# Designing a minibinder against ribosome-binding factor A

The target was ribosome-binding factor A from Flavobacteriia, a protein that helps the small ribosomal subunit mature. The sequence used may cover just one domain.

Target sequence: MDSNRQQKVGKLFQEELAEAFRKWASELFPGNLVSVTEVKVTPDLSIAKVFISIFPNDKKDEILQEINTQAPYFRGILSKGAAKNMRLTPELIFRLDPTLDEMDKIDRALSGKGNNPIL

The starting binder was a helical minibinder of 78 residues.

Starting sequence: SEEDRRKRREIRRAIRALLFAMSILGYERRESFLERLKFIIDSGFSLDEALRRLYELLEEIREFISDRDFEFAERLAQ

Modelled complex:
Amino acid sequence: MDSNRQQKVGKLFQEELAEAFRKWASELFPGNLVSVTEVKVTPDLSIAKVFISIFPNDKKDEILQEINTQAPYFRGILSKGAAKNMRLTPELIFRLDPTLDEMDKIDRALSGKGNNPIL
Amino acid sequence: SEEDRRKRREIRRAIRALLFAMSILGYERRESFLERLKFIIDSGFSLDEALRRLYELLEEIREFISDRDFEFAERLAQ
Repeated sequence: MDSNRQQKVGKLFQEELAEAFRKWASELFPGNLVSVTEVKVTPDLSIAKVFISIFPNDKKDEILQEINTQAPYFRGILSKGAAKNMRLTPELIFRLDPTLDEMDKIDRALSGKGNNPIL
Repeated sequence: SEEDRRKRREIRRAIRALLFAMSILGYERRESFLERLKFIIDSGFSLDEALRRLYELLEEIREFISDRDFEFAERLAQ
């Protein structure tokens, strides 16, 4: 097992997929920013778990569902780019990044009439 | 006052730009900026001081995301 290789592949996938998701989402979900914050690959490089950042998160389940529908498209991007020298392009598994809840609460407070004197 | 309302609108826009920019960051850096943002919101600063601190955060976060992504985050915040 080569953890440095897994980390390098994960970083390359993250960079390429983040750009792909931003372009893809700008056409379909123009009010949301969709990006990739991390990619974890298995030791045999057969599976890549892709953590998706969606903000604001008002359509997160709809967007994730559409991403899953488009998995072959995103896998194709990797096969022509960061994974072009790999024997097989890894299978992609998409997960939502769960850390956005507090950011979403702040975003919702910006439109409210809360008690905060600077808002 | 109308000036205070204008400053609050500017503050909200800056916070939203920060939120979009933070959504691009990896987990550790996102958490760091979020704590700093919450500090500004909750510390009782004047409108001018809060805005100054928010712009400093915006300049710092630019070091960790591309210029294109930062411009995109700012555009979405409007």

The site spanned the target's strand residues L33 to E38, S53 and F55, a helix running from T99 to L110, and the tail from N116 to L119. In the starting model, the binder's first helix lay across the target's helix and strands. Its second helix approached the acidic target residues D97 and E102, its third met the tail, and its fourth reached toward target R22 and L33.

All structures and outcomes here came from computational prediction, without measurement, and real binding may differ. Each variant was built on and compared with the reference, the best design up to that point.

## L19F/E31P/K38Q

L19F/E31P/K38Q ranked far worse than the starting design. Binder L19 had nestled among target F55, M103, I106 and D107, binder K38 had paired with target E102, and binder E31 had only grazed target T99. The variant could not be placed reliably on the target. Crowding by the ring, a proline disrupting the second helix and the lost charge were all plausible causes.

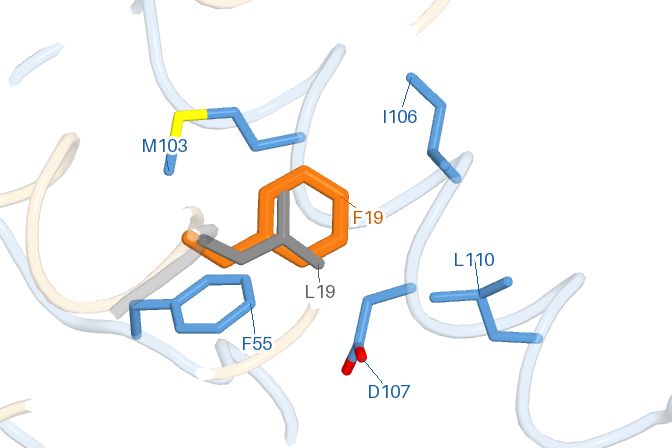
L19F beside target F55, M103, I106, D107 and L110, with the old side chain gray, the new one orange and target residues blue. Dashes in these pictures mark polar contacts in a single prediction; the description keeps to bonds found in a majority of the models.

## S23A/Y27R

S23A/Y27R scored above the starting design and became the reference. Alanine kept the serine's contact with target F55 and its hydrogen bond to target S53, which came from the backbone and needed no hydroxyl. The tyrosine had rested on target T99, whereas the arginine formed a salt bridge with target E38. That charge pair may have helped, as may alanine's preference for helices.

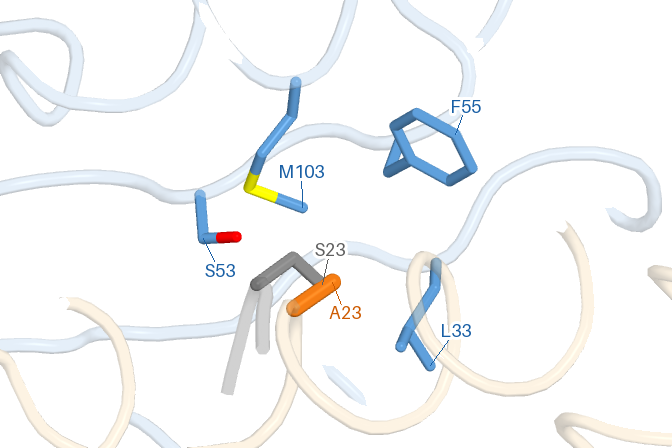
S23A with target L33, S53, F55 and M103.

## L19Y/F20M

With L19Y/F20M, predicted binding was far weaker. In the reference, these neighbors on the first helix both touched target F55, with L19 also reaching target M103 and I106, and F20 reaching target P56. No trustworthy complex emerged for the variant. A second aromatic at position 19 suggested limited room there, although the loss of the F20 ring could also have mattered.

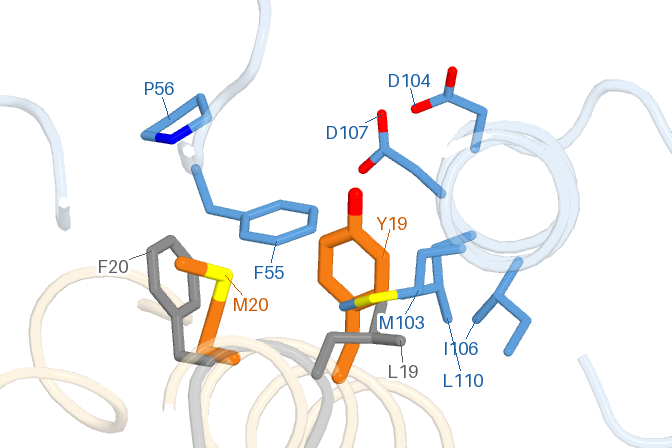
L19Y/F20M amid target F55, P56, M103, I106 and D107.

## I15W/D42A/F72Y

I15W/D42A/F72Y ranked worse than the reference. Binder I15 had touched target L110, and the tryptophan extended to M103, I106 and D107, hydrogen bonding to the last. Binder Y72 added target S26 to the existing L33 contact, while D42A removed a glancing approach to target N116. Binder I41 also lost target I106, so the tryptophan may have gained its footprint at another residue's expense.

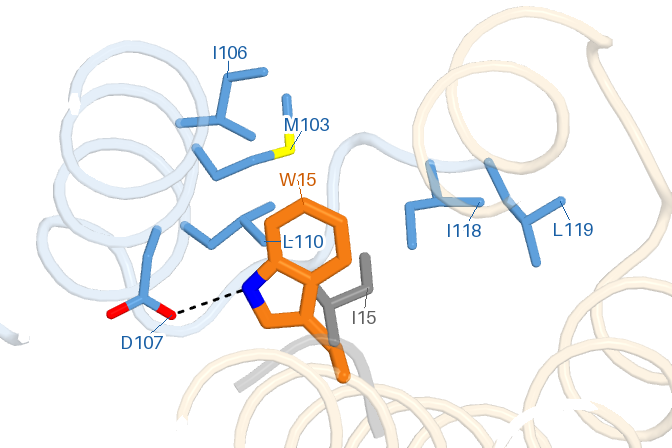
I15W with target M103, I106, D107 and L110.

## F20M/L25M/L47D

F20M/L25M/L47D scored far below the reference. Methionine at 20 preserved the contacts with target F55 and P56, and loop position 25 still only brushed target T37. On the third helix, L47 had lain against target I118, a contact the aspartate gave up. A charge in this hydrophobic spot was the likeliest problem, though the changes were not tested separately.

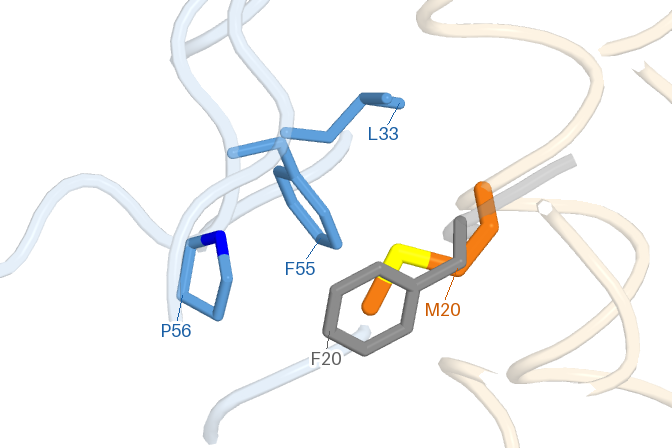
F20M next to target L33, F55 and P56.

## F20R/L47M

Predicted binding was weaker for F20R/L47M. The arginine kept target F55, exchanged P56 for L33 and formed a salt bridge with D107, while methionine at 47 stayed against target I118. However, binder R16 lost its own bridge to target D107, and binder I11 lost I118. The new charge pair thus seemed merely to replace an existing one, at the price of an aromatic ring.

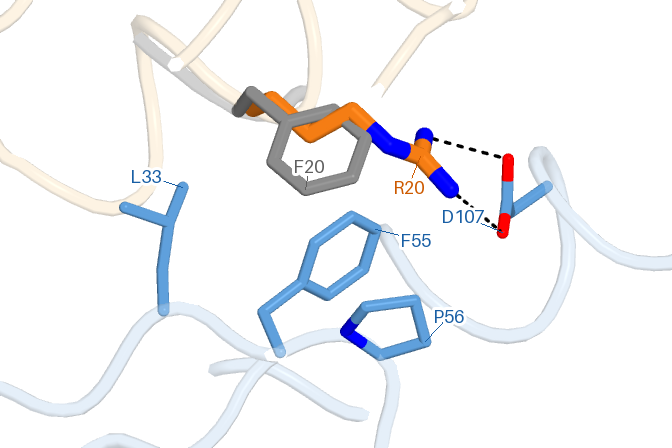
F20R with target L33, F55, P56 and D107.

## F20G/R30N/D69I

F20G/R30N/D69I also ranked worse. Glycine left almost nothing of the contact between binder position 20 and target F55. On the second helix, R30 had hydrogen bonded to target S53 and T99, paired with D97 and leaned on M103, but the short, neutral asparagine held only T99. Isoleucine at 69 still touched target R22 without the aspartate's salt bridge. Any of these losses could have contributed.

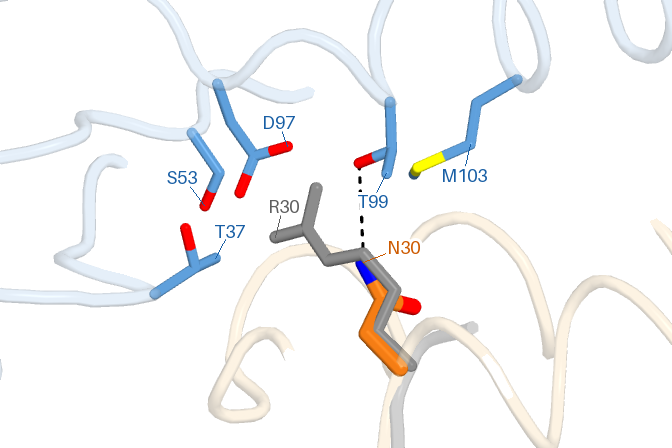
R30N among target T37, S53, D97, T99 and M103.

## R12V/I41S

R12V/I41S scored below the reference. Valine on the first helix retained the arginine's contact with target L110. Binder I41 had touched target I106 and made a backbone hydrogen bond to N116, and serine maintained neither. Binder R8 and L47 also let go of target I118, suggesting a looser hold on the tail.

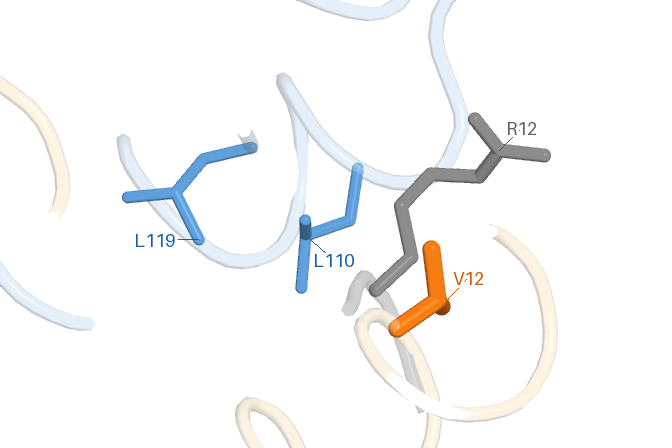
R12V near target L110 and L119.

## R27H/R30V

For R27H/R30V, predicted binding was weaker than the reference's. Histidine lost the salt bridge to target E38 and only skimmed the nearby surface. Valine touched target T99 but could not reproduce the arginine's hydrogen bonds or its bridge to D97. Stripping both positive charges from this end of the second helix probably suited the acidic patch opposite poorly.

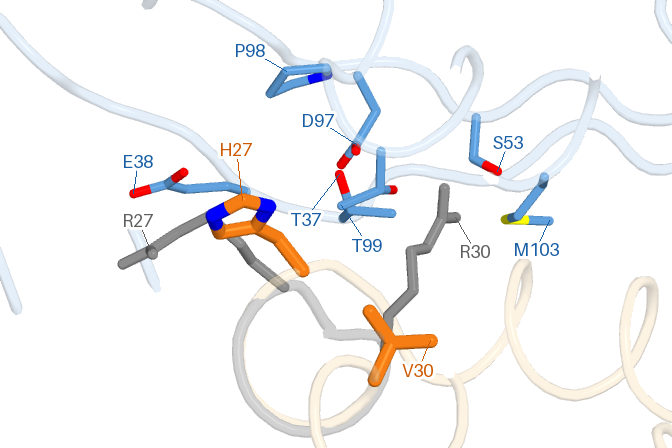
R27H/R30V facing target T37, E38, S53, D97 and T99.

## L19Y/G26S

L19Y/G26S ranked far worse. Binder G26 had sat in the loop after the first helix, just brushing target T37, and serine may have strained that turn. The binding arrangement was again too uncertain to interpret. Every variant with an aromatic at 19 behaved this way, which pointed to a leucine-sized space among target F55, M103 and I106, although other changes always came along.

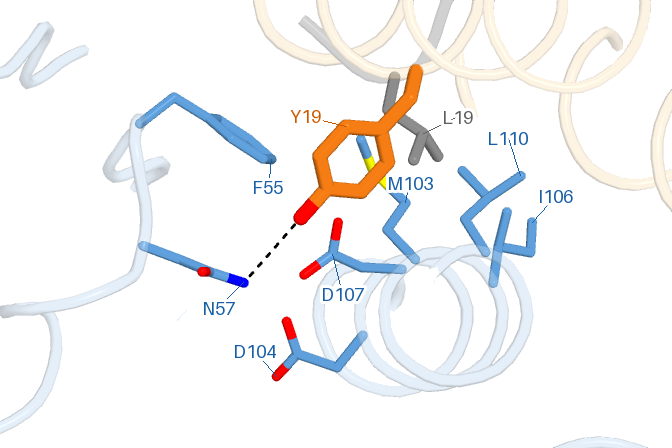
L19Y surrounded by target F55, M103, I106, D107 and L110.

## R16K/I24D

R16K/I24D scored below the reference. Lysine preserved the arginine's salt bridge to target D107 and its contact with L110. At the end of the first helix, aspartate kept the isoleucine's contact with target L33 and added a bridge to target R22 and a hydrogen bond to S35. The contacts did not explain the decline, though shedding water from a carboxylate beside L33 may have been costly.

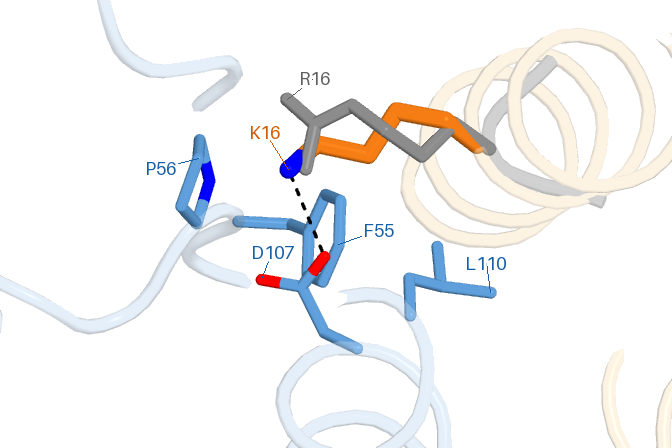
R16K with target F55, P56, D107 and L110.

## M22F/R30K

Predicted binding was stronger with M22F/R30K, which became the reference. Binder M22 had only grazed target M103, and phenylalanine made a fuller contact. Lysine at 30 kept the salt bridge to target D97 and the hydrogen bond to S53, but moved the other hydrogen bond from T99 to T37. Either the added hydrophobic contact or the repositioned charge could have accounted for the gain.

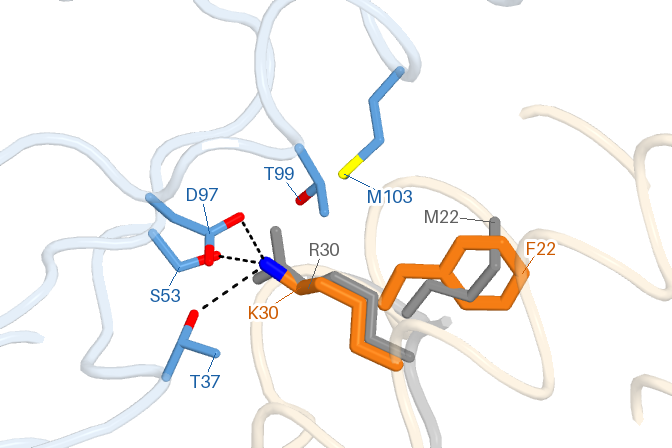
M22F/R30K with target T37, S53, D97, T99 and M103.

## R27K/K30R

R27K/K30R ranked far worse than this new reference. Binder R27 had formed a backbone-to-backbone hydrogen bond with target T37 and a salt bridge with target E38, and lysine made neither. Arginine at 30 retained target D97 and S53 but switched from T37 back to T99. Since earlier references had carried R30, the detachment at 27 seemed the likelier source of so large a drop.

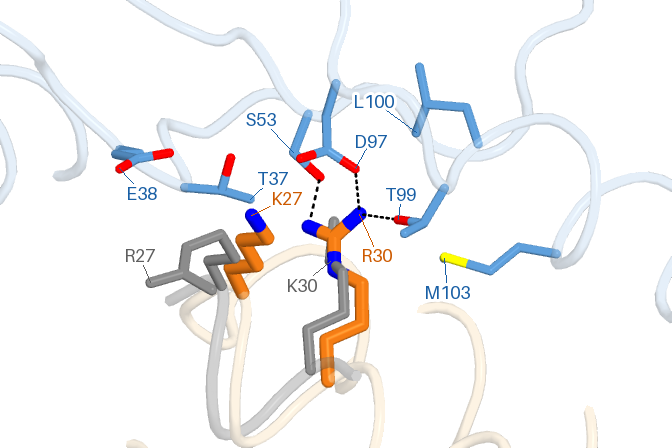
R27K/K30R opposite target T37, E38, S53, D97 and T99.

## R27F/K38L

R27F/K38L scored far below the reference. Phenylalanine kept the backbone bond to target T37, but lay against P98 instead of pairing with target E38. Leucine at binder position 38 touched target E102 and I106 without the lysine's salt bridge to E102. Hydrophobic contacts apparently made poor substitutes for the charge pairs along the second helix.

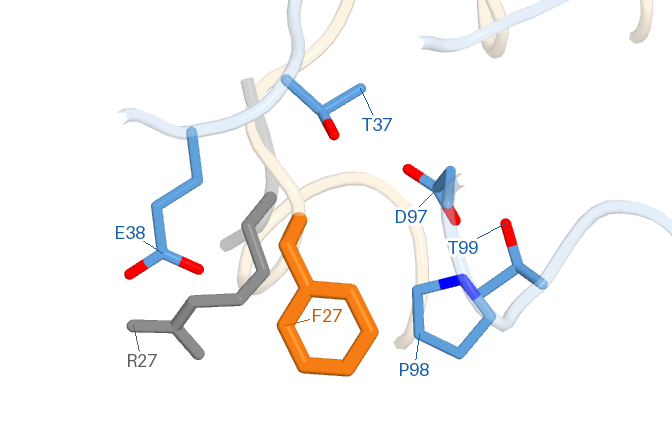
R27F beside target T37, E38, D97, P98 and T99.

## F22L/R29E/E31R

F22L/R29E/E31R ranked better and was carried forward as the reference. Leucine made less contact with target M103 than phenylalanine had, and neither second-helix position, 29 or 31, held the target consistently before or after. The contacts therefore offered no clear explanation. Reversing the charge at 31 may have suited the acidic surroundings of target E102.

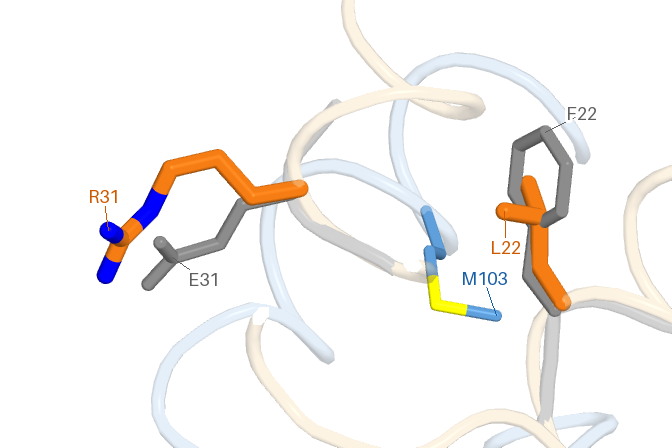
F22L/E31R with target M103.

## Y55D/A73F

Y55D/A73F scored above the reference and replaced it. Binder position 55, on the third helix, stayed clear of the target with either side chain. On the fourth helix, A73 had scarcely reached target L33, whereas phenylalanine settled against it. Binder L37 also gained target I106, while binder I24 shifted from target L33 to S35. Covering L33 with a ring was a plausible benefit, though an indirect effect of Y55D remained possible.

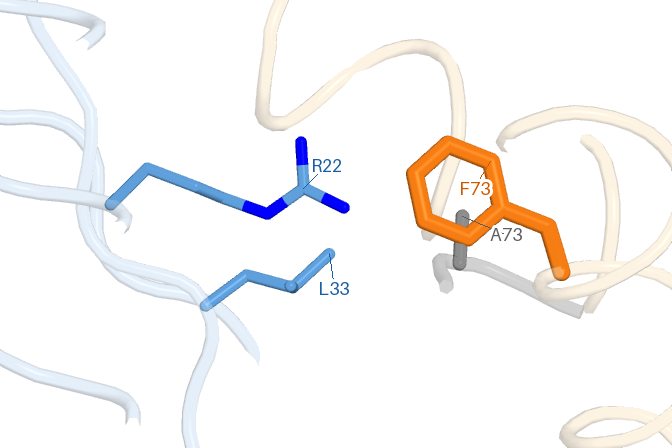
A73F near target R22 and L33.

## R27K/K30E/L47F

Predicted binding was far weaker for R27K/K30E/L47F. This time lysine at 27 kept the links to target T37 and E38, and phenylalanine at 47 still touched target I118, although binder A50 lost it. Glutamate at 30 traded the lysine's hydrogen bonds to target T37 and S53 for one to T99, and put a negative charge beside D97. Turning that salt bridge into a repulsion was the most evident liability.

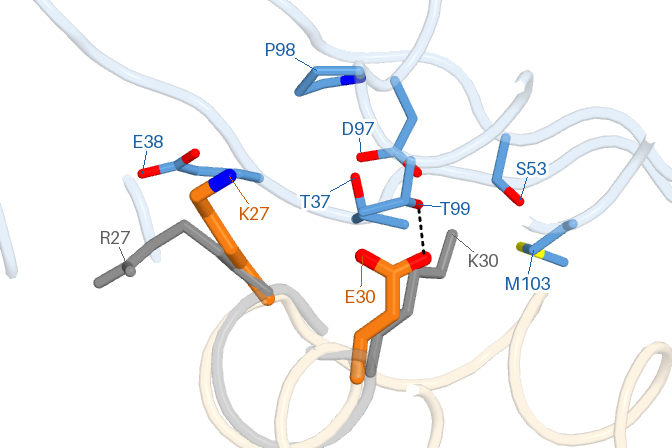
R27K/K30E with target T37, E38, S53, D97 and T99.

## L22I/R68E

L22I/R68E ranked about level with the reference, which was retained. Isoleucine touched target M103 much as leucine did in the reference model, and position 68 on the fourth helix had no lasting target contact with either charge. Both positions appeared to tolerate these substitutions.

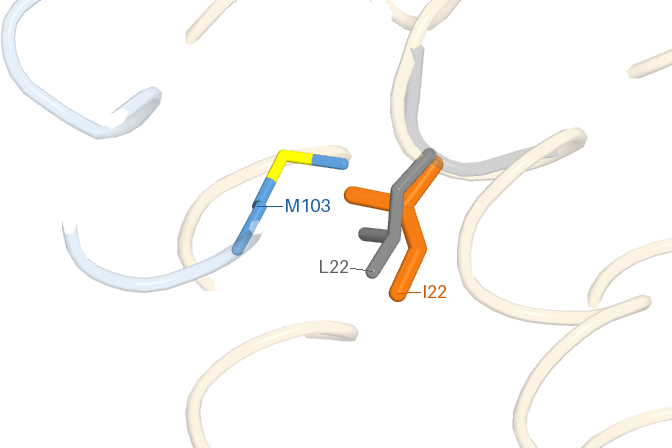
L22I against target M103.

## The best design and what this target wants

The best design was the one produced by Y55D/A73F. It ranked far better than the start, had a confidently predicted interface, and carried M22L/S23A/Y27R/R29E/R30K/E31R/Y55D/A73F in all.

Final sequence: SEEDRRKRREIRRAIRALLFALAILGREEKRSFLERLKFIIDSGFSLDEALRRLDELLEEIREFISDRDFEFFERLAQ

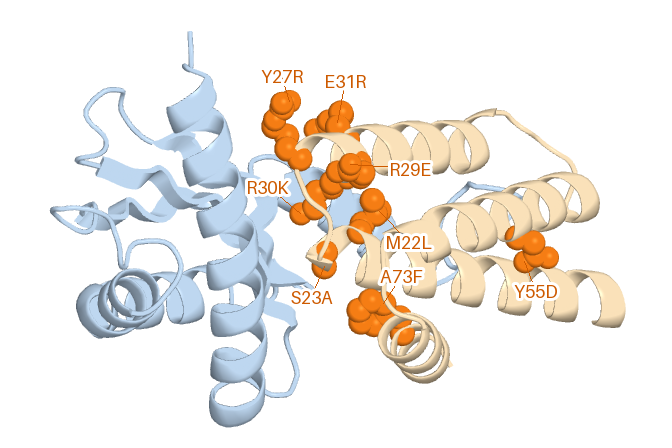
The final complex, with the target pale blue, the binder pale orange and side chains that differ from the start as orange spheres.

The predictions favored a hydrophobic center on the first helix, with binder L19 among target F55, M103 and I106, F20 against target L33 and F55, and I15 on target L110. Binder position 22 accepted several hydrophobic side chains beside target M103, and alanine sufficed at 23. Toward the edges, binder I41 and L47 held target I106 and I118 respectively, and binder F73 covered target L33.

Around this center, the predictions favored long, positive side chains facing the target's acids: binder R16 with target D107, R27 with target E38, K30 with target D97, and K38 with target E102. Binder R31 also paired with E102 in the final model. The reverse pairing appeared at target R22, which met binder D69.

Because changes always came in groups, the cautions were inferences. The predictions disfavored aromatics at binder position 19, replacing F20 or R27, short or acidic residues at 30, and polar residues at 41 or 47. Extra contacts alone did not ensure a better rank, and the stronger predicted binders kept the hydrophobic center and its surrounding charge pairs together.